Target, the bacterial HigA-family addiction module antidote protein: MSRQNDRLNPVHPGDVLREDFIKPMGLSAYAVAKAIGATPIAISLICRGKRGVSAEMALKLGRLFNVSPELWIGIQADYDLEIARLHCEKRIERDVHPLAGLQTAAA

Starting binder, an antibody Fv: VH: QITLKESGPTLVKPTQTLTLTCTVSGFSKTSFFIHWIRQPPGKALEWLGVIFGRILKKYNAAFMSRLTITKDNSKNQVVLTMNNMDPVDTATYYCARLPAKLNYEDYWGQGTLVTVSS VL: DIQMTQSPSSLSASVGDRVTITCKASQDIRSAVAWYQQKPGKAPKLLIYDASKRHTGVPDRFSGSGYGTDFTFTISSLQPEDIATYFCQQFINFKLTFGQGTKLEIK

Every effect on binding described here, like every structure, is a computational prediction rather than a measurement. Numbering is sequential along each chain. Binder residues are labelled heavy or light, and all others belong to the target.

The site is largely helical and mixes hydrophobic and acidic residues. At the start, heavy Phe33, Phe52, Ile55 and Leu56 and light Phe94 cover a patch formed by target Val16, Phe21, Leu71 and Ile75. Heavy Arg54, Lys58 and Lys101 form salt bridges with target Glu19, Asp78 and Glu70, respectively. Each step mutates the current lead, which is the best design so far.

## Step 1: heavy 58 and 102

Problem: What does heavy Lys58His + Leu102Ser do to the starting design?

Solution: Predicted binding is greatly reduced. The variant cannot be placed reliably, leaving only the old contacts to reason from. Mostly neutral histidine probably gives up the salt bridge to Asp78, and serine offers less surface than leucine to Val67 and Ser68.

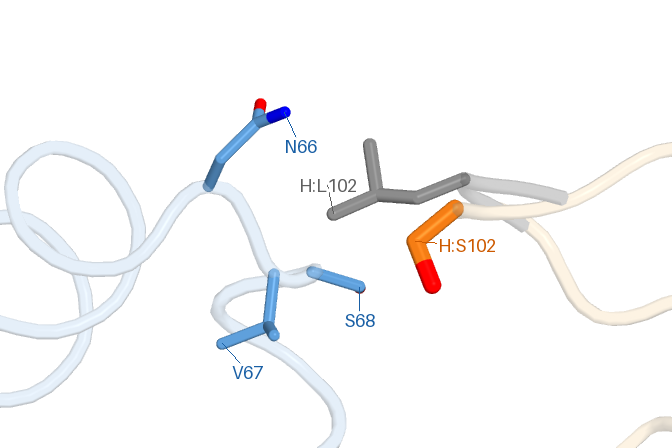
Heavy Leu102Ser, overlaid on the earlier pose near Asn66, Val67 and Ser68, with the old side chain gray, the new one orange and target residues blue. Dashes in these pictures mark polar contacts in a single prediction; the text counts only contacts that most of the models share.

## Step 2: heavy 31 and 55

Problem: How does heavy Ser31His + Ile55Ser fare?

Solution: It underperforms in silico. Heavy Ile55 lies against Asp15, Val16 and Glu19, whereas serine hydrogen-bonds to Asp78 in a shifted pose, apparently a poor exchange for that packing. Heavy His31 loses serine's faint contact with Asp20.

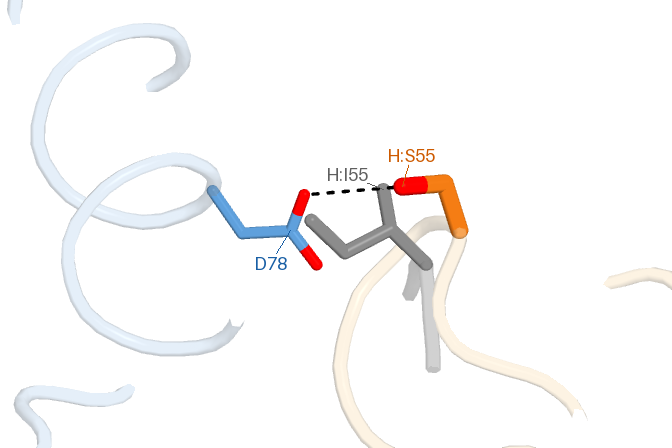
Heavy Ile55Ser with target Asp78, the old binder overlaid on the new pose.

## Step 3: heavy 56 and 59

Problem: What follows from heavy Leu56Val + Tyr59Val?

Solution: The calculation disfavors the pair and gives no dependable binding geometry. In the current lead, heavy Leu56 meets Ile75 and heavy Tyr59 meets Arg3. The shorter valines may not reach these partners.

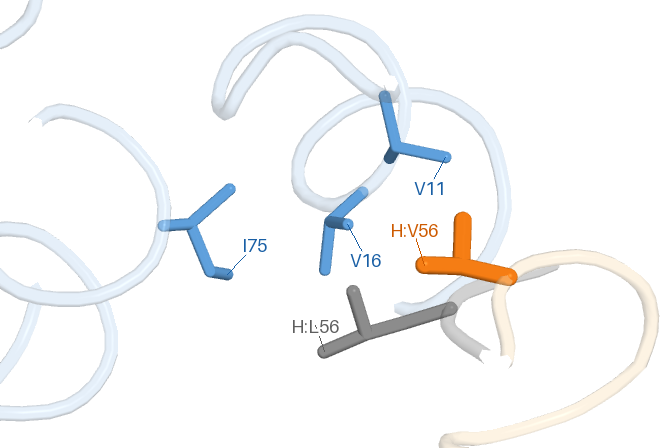
Heavy Leu56Val, overlaid on the earlier pose near target Val11, Val16 and Ile75.

## Step 4: heavy 53 and 57

Problem: What is the effect of heavy Gly53Tyr + Lys57Asn?

Solution: The variant is predicted to bind far more weakly, and its placement is uncertain. Heavy Gly53 only grazes Asp20, as heavy Lys57 does Asp6, so lost contacts explain little. The CDR-H2 loop may depend on glycine's small size or backbone freedom.

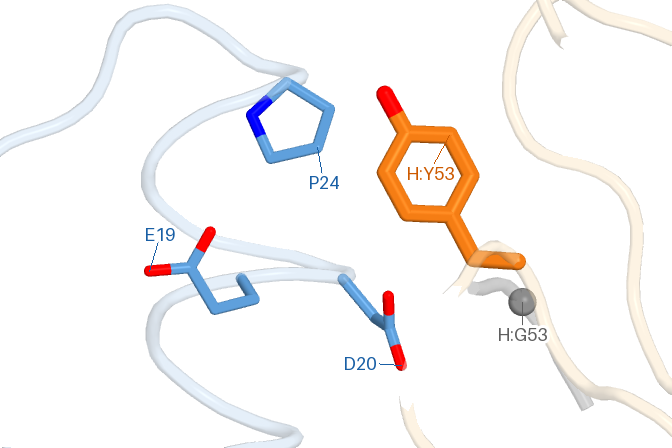
Heavy Gly53Tyr beside target Glu19, Asp20 and Pro24.

## Step 5: heavy 31 and 100

Problem: How does heavy Ser31Asn + Ala100Thr compare with the current lead?

Solution: It outperforms it in silico and becomes the current lead. Where serine only brushes Asp20, the longer heavy Asn31 hydrogen-bonds to its backbone, a plausible source of the gain. Heavy position 100 has no steady contact before or after, though an indirect contribution is possible. Elsewhere, heavy Ile55 gains Val11, while heavy Met64 and Lys101 lose packing against target Arg7 and Glu70.

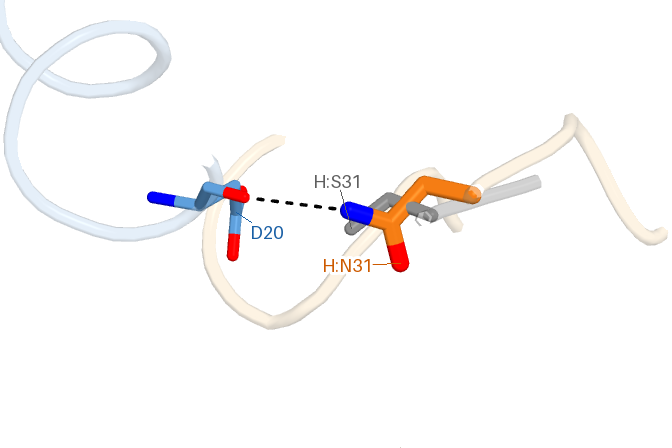
Heavy Ser31Asn beside target Asp20.

## Step 6: heavy 102 and light 32

Problem: What happens with heavy Leu102Tyr + light Ala32Tyr?

Solution: Predicted binding is essentially unchanged, and the current lead stays. Heavy Leu102 now only skims Ser68, while tyrosine lies against Asn66, Val67 and Pro69. The pose shifts and heavy Thr30 reaches Met25, but light position 32 still has no steady partner. Extra contacts do not always make a better design.

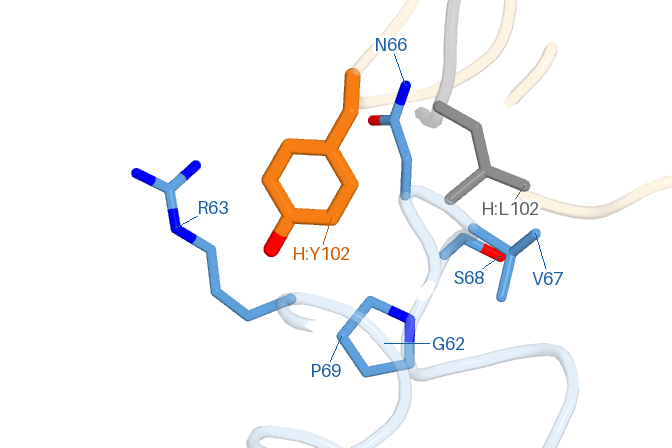
Heavy Leu102Tyr near target Asn66, Val67 and Pro69, the old binder overlaid on the new pose.

## Step 7: heavy 56 and 58

Problem: How does the calculation treat heavy Leu56Ile + Lys58Asn?

Solution: The pair is strongly disfavored, with no trustworthy model of the complex. Neutral asparagine cannot keep the salt bridge to Asp78. Isoleucine branches closer to the backbone than leucine and may also fit less well against Val16 and Ile75.

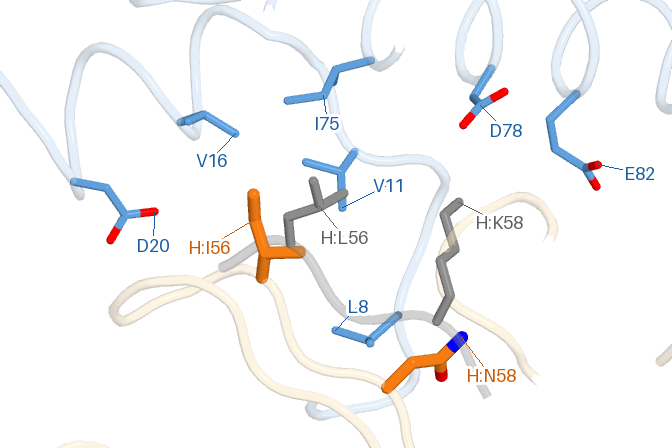
Heavy Leu56Ile + Lys58Asn near target Val16, Ile75 and Asp78.

## Step 8: heavy 53, 54 and 57

Problem: What comes of heavy Gly53Tyr + Arg54Met + Lys57Asp?

Solution: Predicted binding is sharply reduced, and the new contacts cannot be assigned. Heavy Arg54 pairs with Glu19, which methionine cannot do. Heavy Lys57 has no steady partner, but aspartate brings negative charge toward an acidic site, and tyrosine again replaces the glycine beside Asp20. Any of these could contribute.

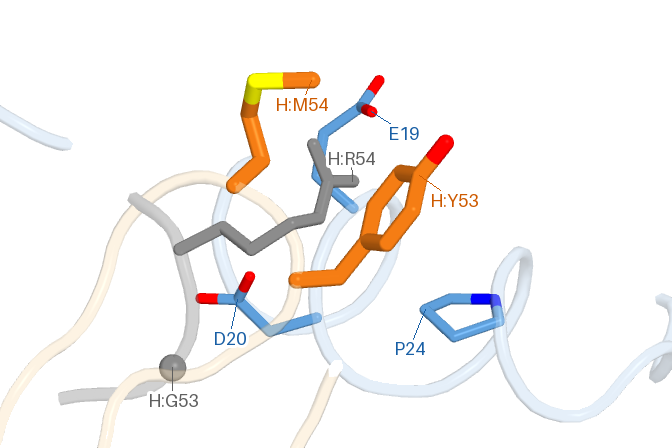
Heavy Gly53Tyr + Arg54Met near target Glu19, Asp20 and Pro24.

## Step 9: heavy 53 and 102

Problem: How does heavy Gly53Asn + Leu102Tyr perform?

Solution: It is predicted to bind more weakly. Both positions gain contact: heavy Asn53 rests on Asp20 and hydrogen-bonds to its backbone, and heavy Tyr102 covers Val67, Ser68 and Pro69. However, the pose moves and heavy Ile55 loses Val11. Since the tyrosine is tolerated in step 6, replacing glycine is the likelier cause.

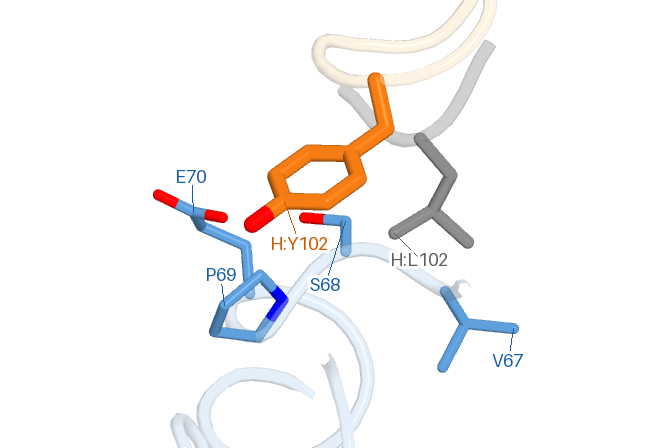
Heavy Leu102Tyr near target Val67, Ser68 and Pro69, the old binder overlaid on the new pose.

## Step 10: heavy 54 and 102

Problem: What does heavy Arg54Lys + Leu102Arg do?

Solution: Predicted binding is improved, and both mutations enter the current lead. Heavy Lys54 preserves the Glu19 salt bridge and the backbone hydrogen bond to Asp20. Heavy Arg102 replaces a glancing contact at Ser68 with packing against Asn66 and Val67 and a hydrogen bond to the Val67 backbone. Heavy Thr30 also gains Met25. Arginine's long stem and polar tip seem to suit this target loop, despite the like charge of nearby target Arg63.

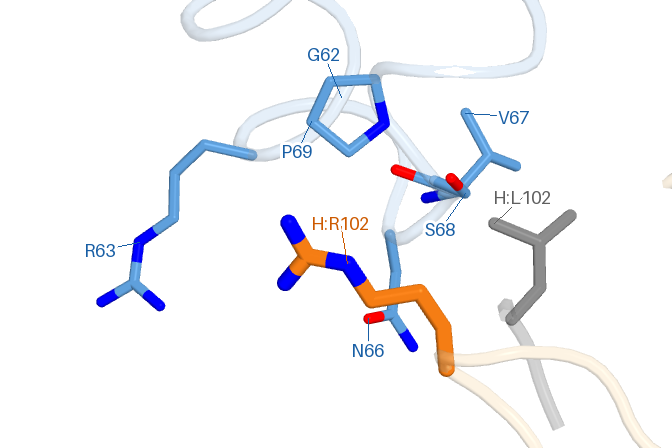
Heavy Leu102Arg near target Arg63, Asn66 and Val67, the old binder overlaid on the new pose.

## Step 11: heavy 53 and light 30

Problem: What results from heavy Gly53Tyr + light Arg30Lys?

Solution: The variant underperforms by a wide margin in silico. Heavy Tyr53 presses on Asp20 and Pro24, where glycine makes little contact, and heavy Thr30 loses Met25. Light Lys30 keeps the charge but not arginine's salt bridge to Glu70. A new hydrogen bond from heavy Arg102 to Asn66 evidently does not compensate.

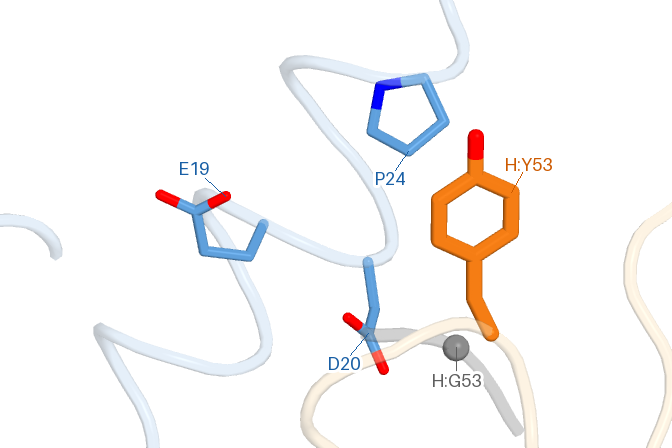
Heavy Gly53Tyr with target Glu19, Asp20 and Pro24.

## Step 12: heavy 31 and 52

Problem: How does heavy Asn31Val + Phe52Tyr fare?

Solution: Predicted binding is reduced. Valine has no polar side chain to bond with the Asp20 backbone and only brushes Met25, which heavy Thr30 no longer holds. Heavy Tyr52 meets Asp20 and Phe21 as phenylalanine does, so the visible losses point to heavy position 31, without clearing the added hydroxyl.

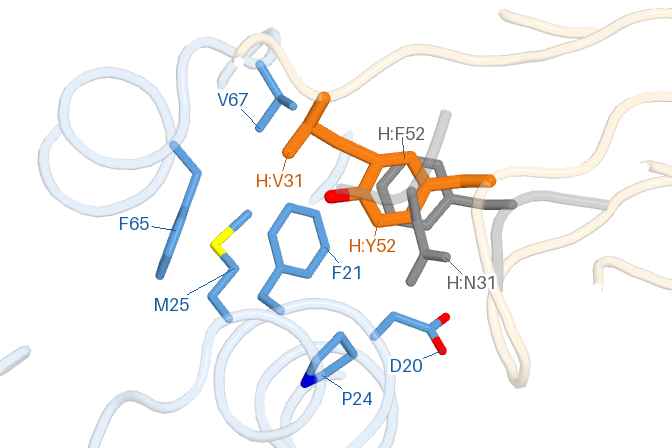
Heavy Asn31Val + Phe52Tyr near target Asp20, Phe21 and Met25.

## Step 13: heavy 31 and 52, light 94

Problem: What about heavy Asn31Arg + heavy Phe52Tyr + light Phe94Val?

Solution: The calculation disfavors this set. Heavy Arg31 bonds to the backbone of Pro24 instead of Asp20 and leans on Met25. Heavy Tyr52 keeps Asp20 and Phe21, and light Val94 keeps Leu71. Yet heavy Thr30, Leu56 and Arg102 lose packing against target Met25, Ile75 and Val67, suggesting a looser fit overall.

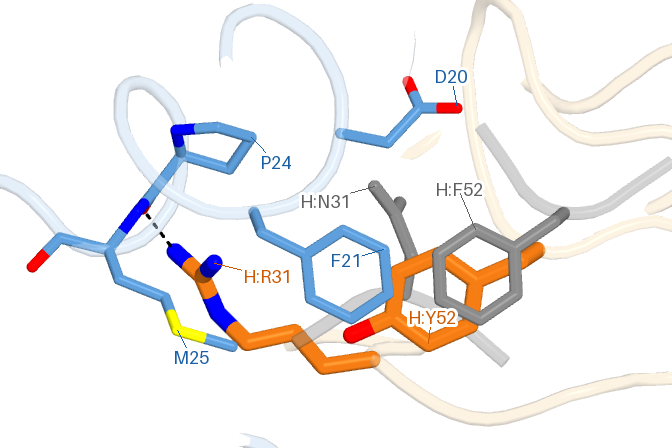
Heavy Asn31Arg + Phe52Tyr near target Asp20, Phe21, Pro24 and Met25.

## Step 14: heavy 55 and 58, light 94

Problem: What is the effect of heavy Ile55Val + heavy Lys58Arg + light Phe94Met?

Solution: The variant is predicted to bind more tightly and becomes the current lead. Heavy Val55 sheds packing against Asp15 and Asp20 but retains Val11, Val16, Glu19 and its backbone hydrogen bond to Asp20. Heavy Arg58 maintains the Asp78 salt bridge. Light Met94 contacts Ile75 rather than Leu71, perhaps helped by its flexibility. The credit cannot be divided among the three.

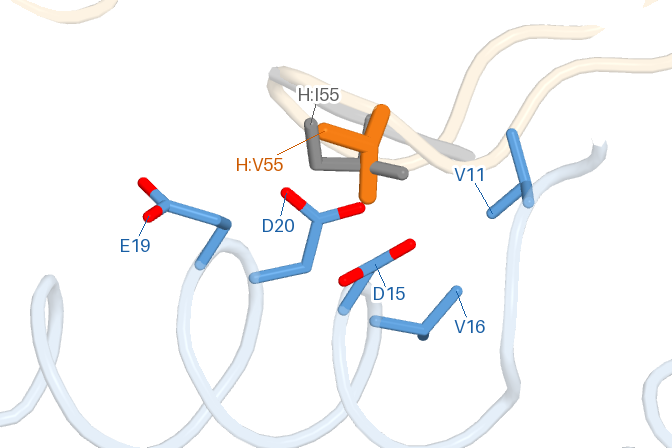
Heavy Ile55Val among target Val11, Asp15, Val16, Glu19 and Asp20.

## Step 15: heavy 52 and 55

Problem: What follows from heavy Phe52Met + Val55Ile?

Solution: Predicted binding is greatly reduced. Heavy Met52 still meets Asp20 and Phe21, and heavy Ile55 adds packing against Asp20, but heavy Lys54 loses its Glu19 salt bridge and heavy Arg102 its Val67 packing. Isoleucine serves in earlier leads, so losing the rigid aromatic ring is the more probable cause.

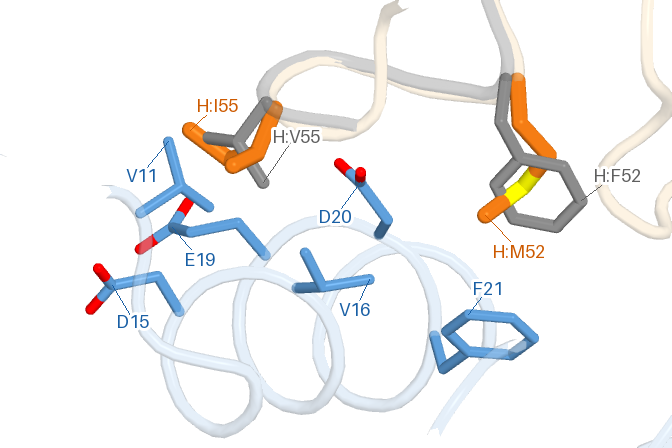
Heavy Phe52Met + Val55Ile near target Val16, Glu19, Asp20 and Phe21.

## Step 16: heavy 55 and light 94

Problem: How does heavy Val55His + light Met94Phe compare?

Solution: It underperforms the current lead in silico. Heavy His55 trades Val16 for Asp15, and light Phe94 returns from Ile75 to Leu71. Heavy Lys54 again loses its Glu19 salt bridge and heavy Arg102 its Val67 packing. A polar ring may fit poorly where valine sits.

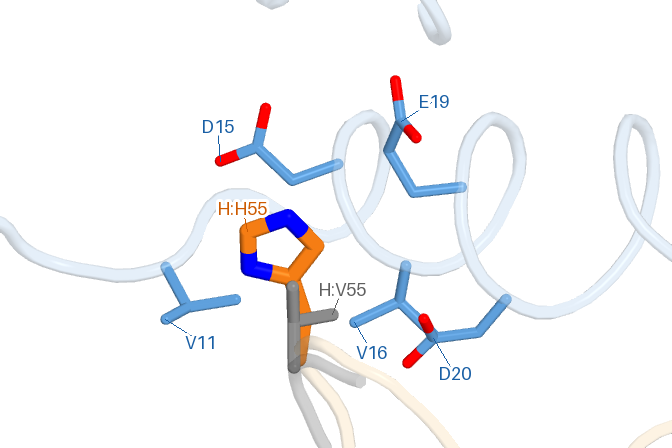
Heavy Val55His among target Val11, Asp15, Val16, Glu19 and Asp20.

## Step 17: heavy 53 and 54, light 93

Problem: What happens with heavy Gly53Lys + heavy Lys54Gly + light Asn93Lys?

Solution: The calculation strongly disfavors it and settles on no reliable pose. Moving lysine one place along probably breaks the Glu19 salt bridge while crowding glycine's spot beside Asp20. Light Asn93 only grazes Glu70, and its replacement's role is unclear.

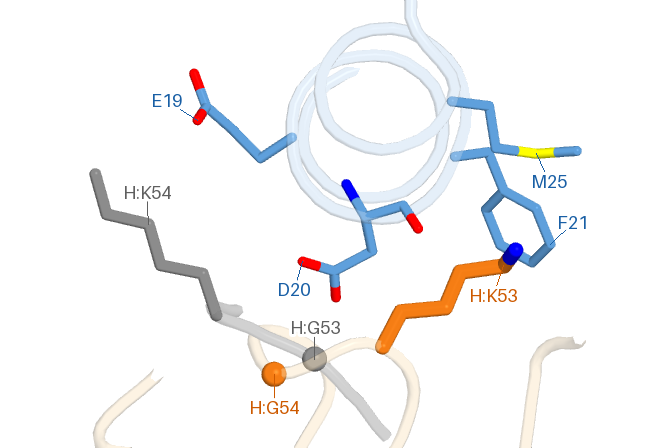
Heavy Gly53Lys + Lys54Gly, overlaid on the earlier pose near target Glu19, Asp20, Phe21 and Met25.

## The resulting design

The best design is the lead from step 14: VH: QITLKESGPTLVKPTQTLTLTCTVSGFSKTNFFIHWIRQPPGKALEWLGVIFGKVLKRYNAAFMSRLTITKDNSKNQVVLTMNNMDPVDTATYYCARLPTKRNYEDYWGQGTLVTVSS VL: DIQMTQSPSSLSASVGDRVTITCKASQDIRSAVAWYQQKPGKAPKLLIYDASKRHTGVPDRFSGSGYGTDFTFTISSLQPEDIATYFCQQFINMKLTFGQGTKLEIK

It carries heavy Ser31Asn + Arg54Lys + Ile55Val + Lys58Arg + Ala100Thr + Leu102Arg and light Phe94Met. It far outperforms the start in silico, and its interface is modelled with confidence.

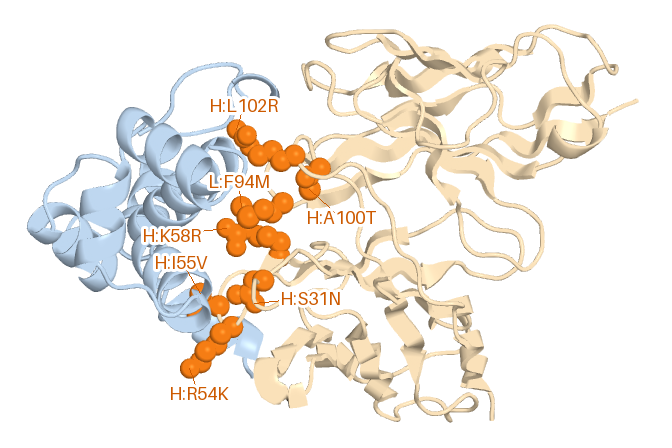
The whole final complex, with the target pale blue, the binder pale orange and side chains that differ from the start as orange spheres.

## What this target wants

The predictions favor an interface centered on CDR-H2. Its hydrophobic core uses phenylalanine at heavy 52 against Asp20 and Phe21, a compact aliphatic residue at heavy 55 against Val11 and Val16, and leucine at heavy 56 against Val16, Leu71 and Ile75. Heavy Phe33 and light Met94 add cover over Leu71 and Ile75. Positive side chains at heavy 54 and 58 pair with Glu19 and Asp78.

At the edges, the favored designs hydrogen-bond to the target backbone, with heavy Asn31 reaching Asp20. Heavy Thr30 rests on Met25, and the long heavy Arg102 lies along Asn66 and Val67.

The predictions argue against replacing heavy Gly53, removing the charge at heavy 54 or 58, making heavy 55 polar, or altering heavy Asn31, Phe52 or Leu56 in the ways tried. Because every mutation comes with others, these preferences remain inferences.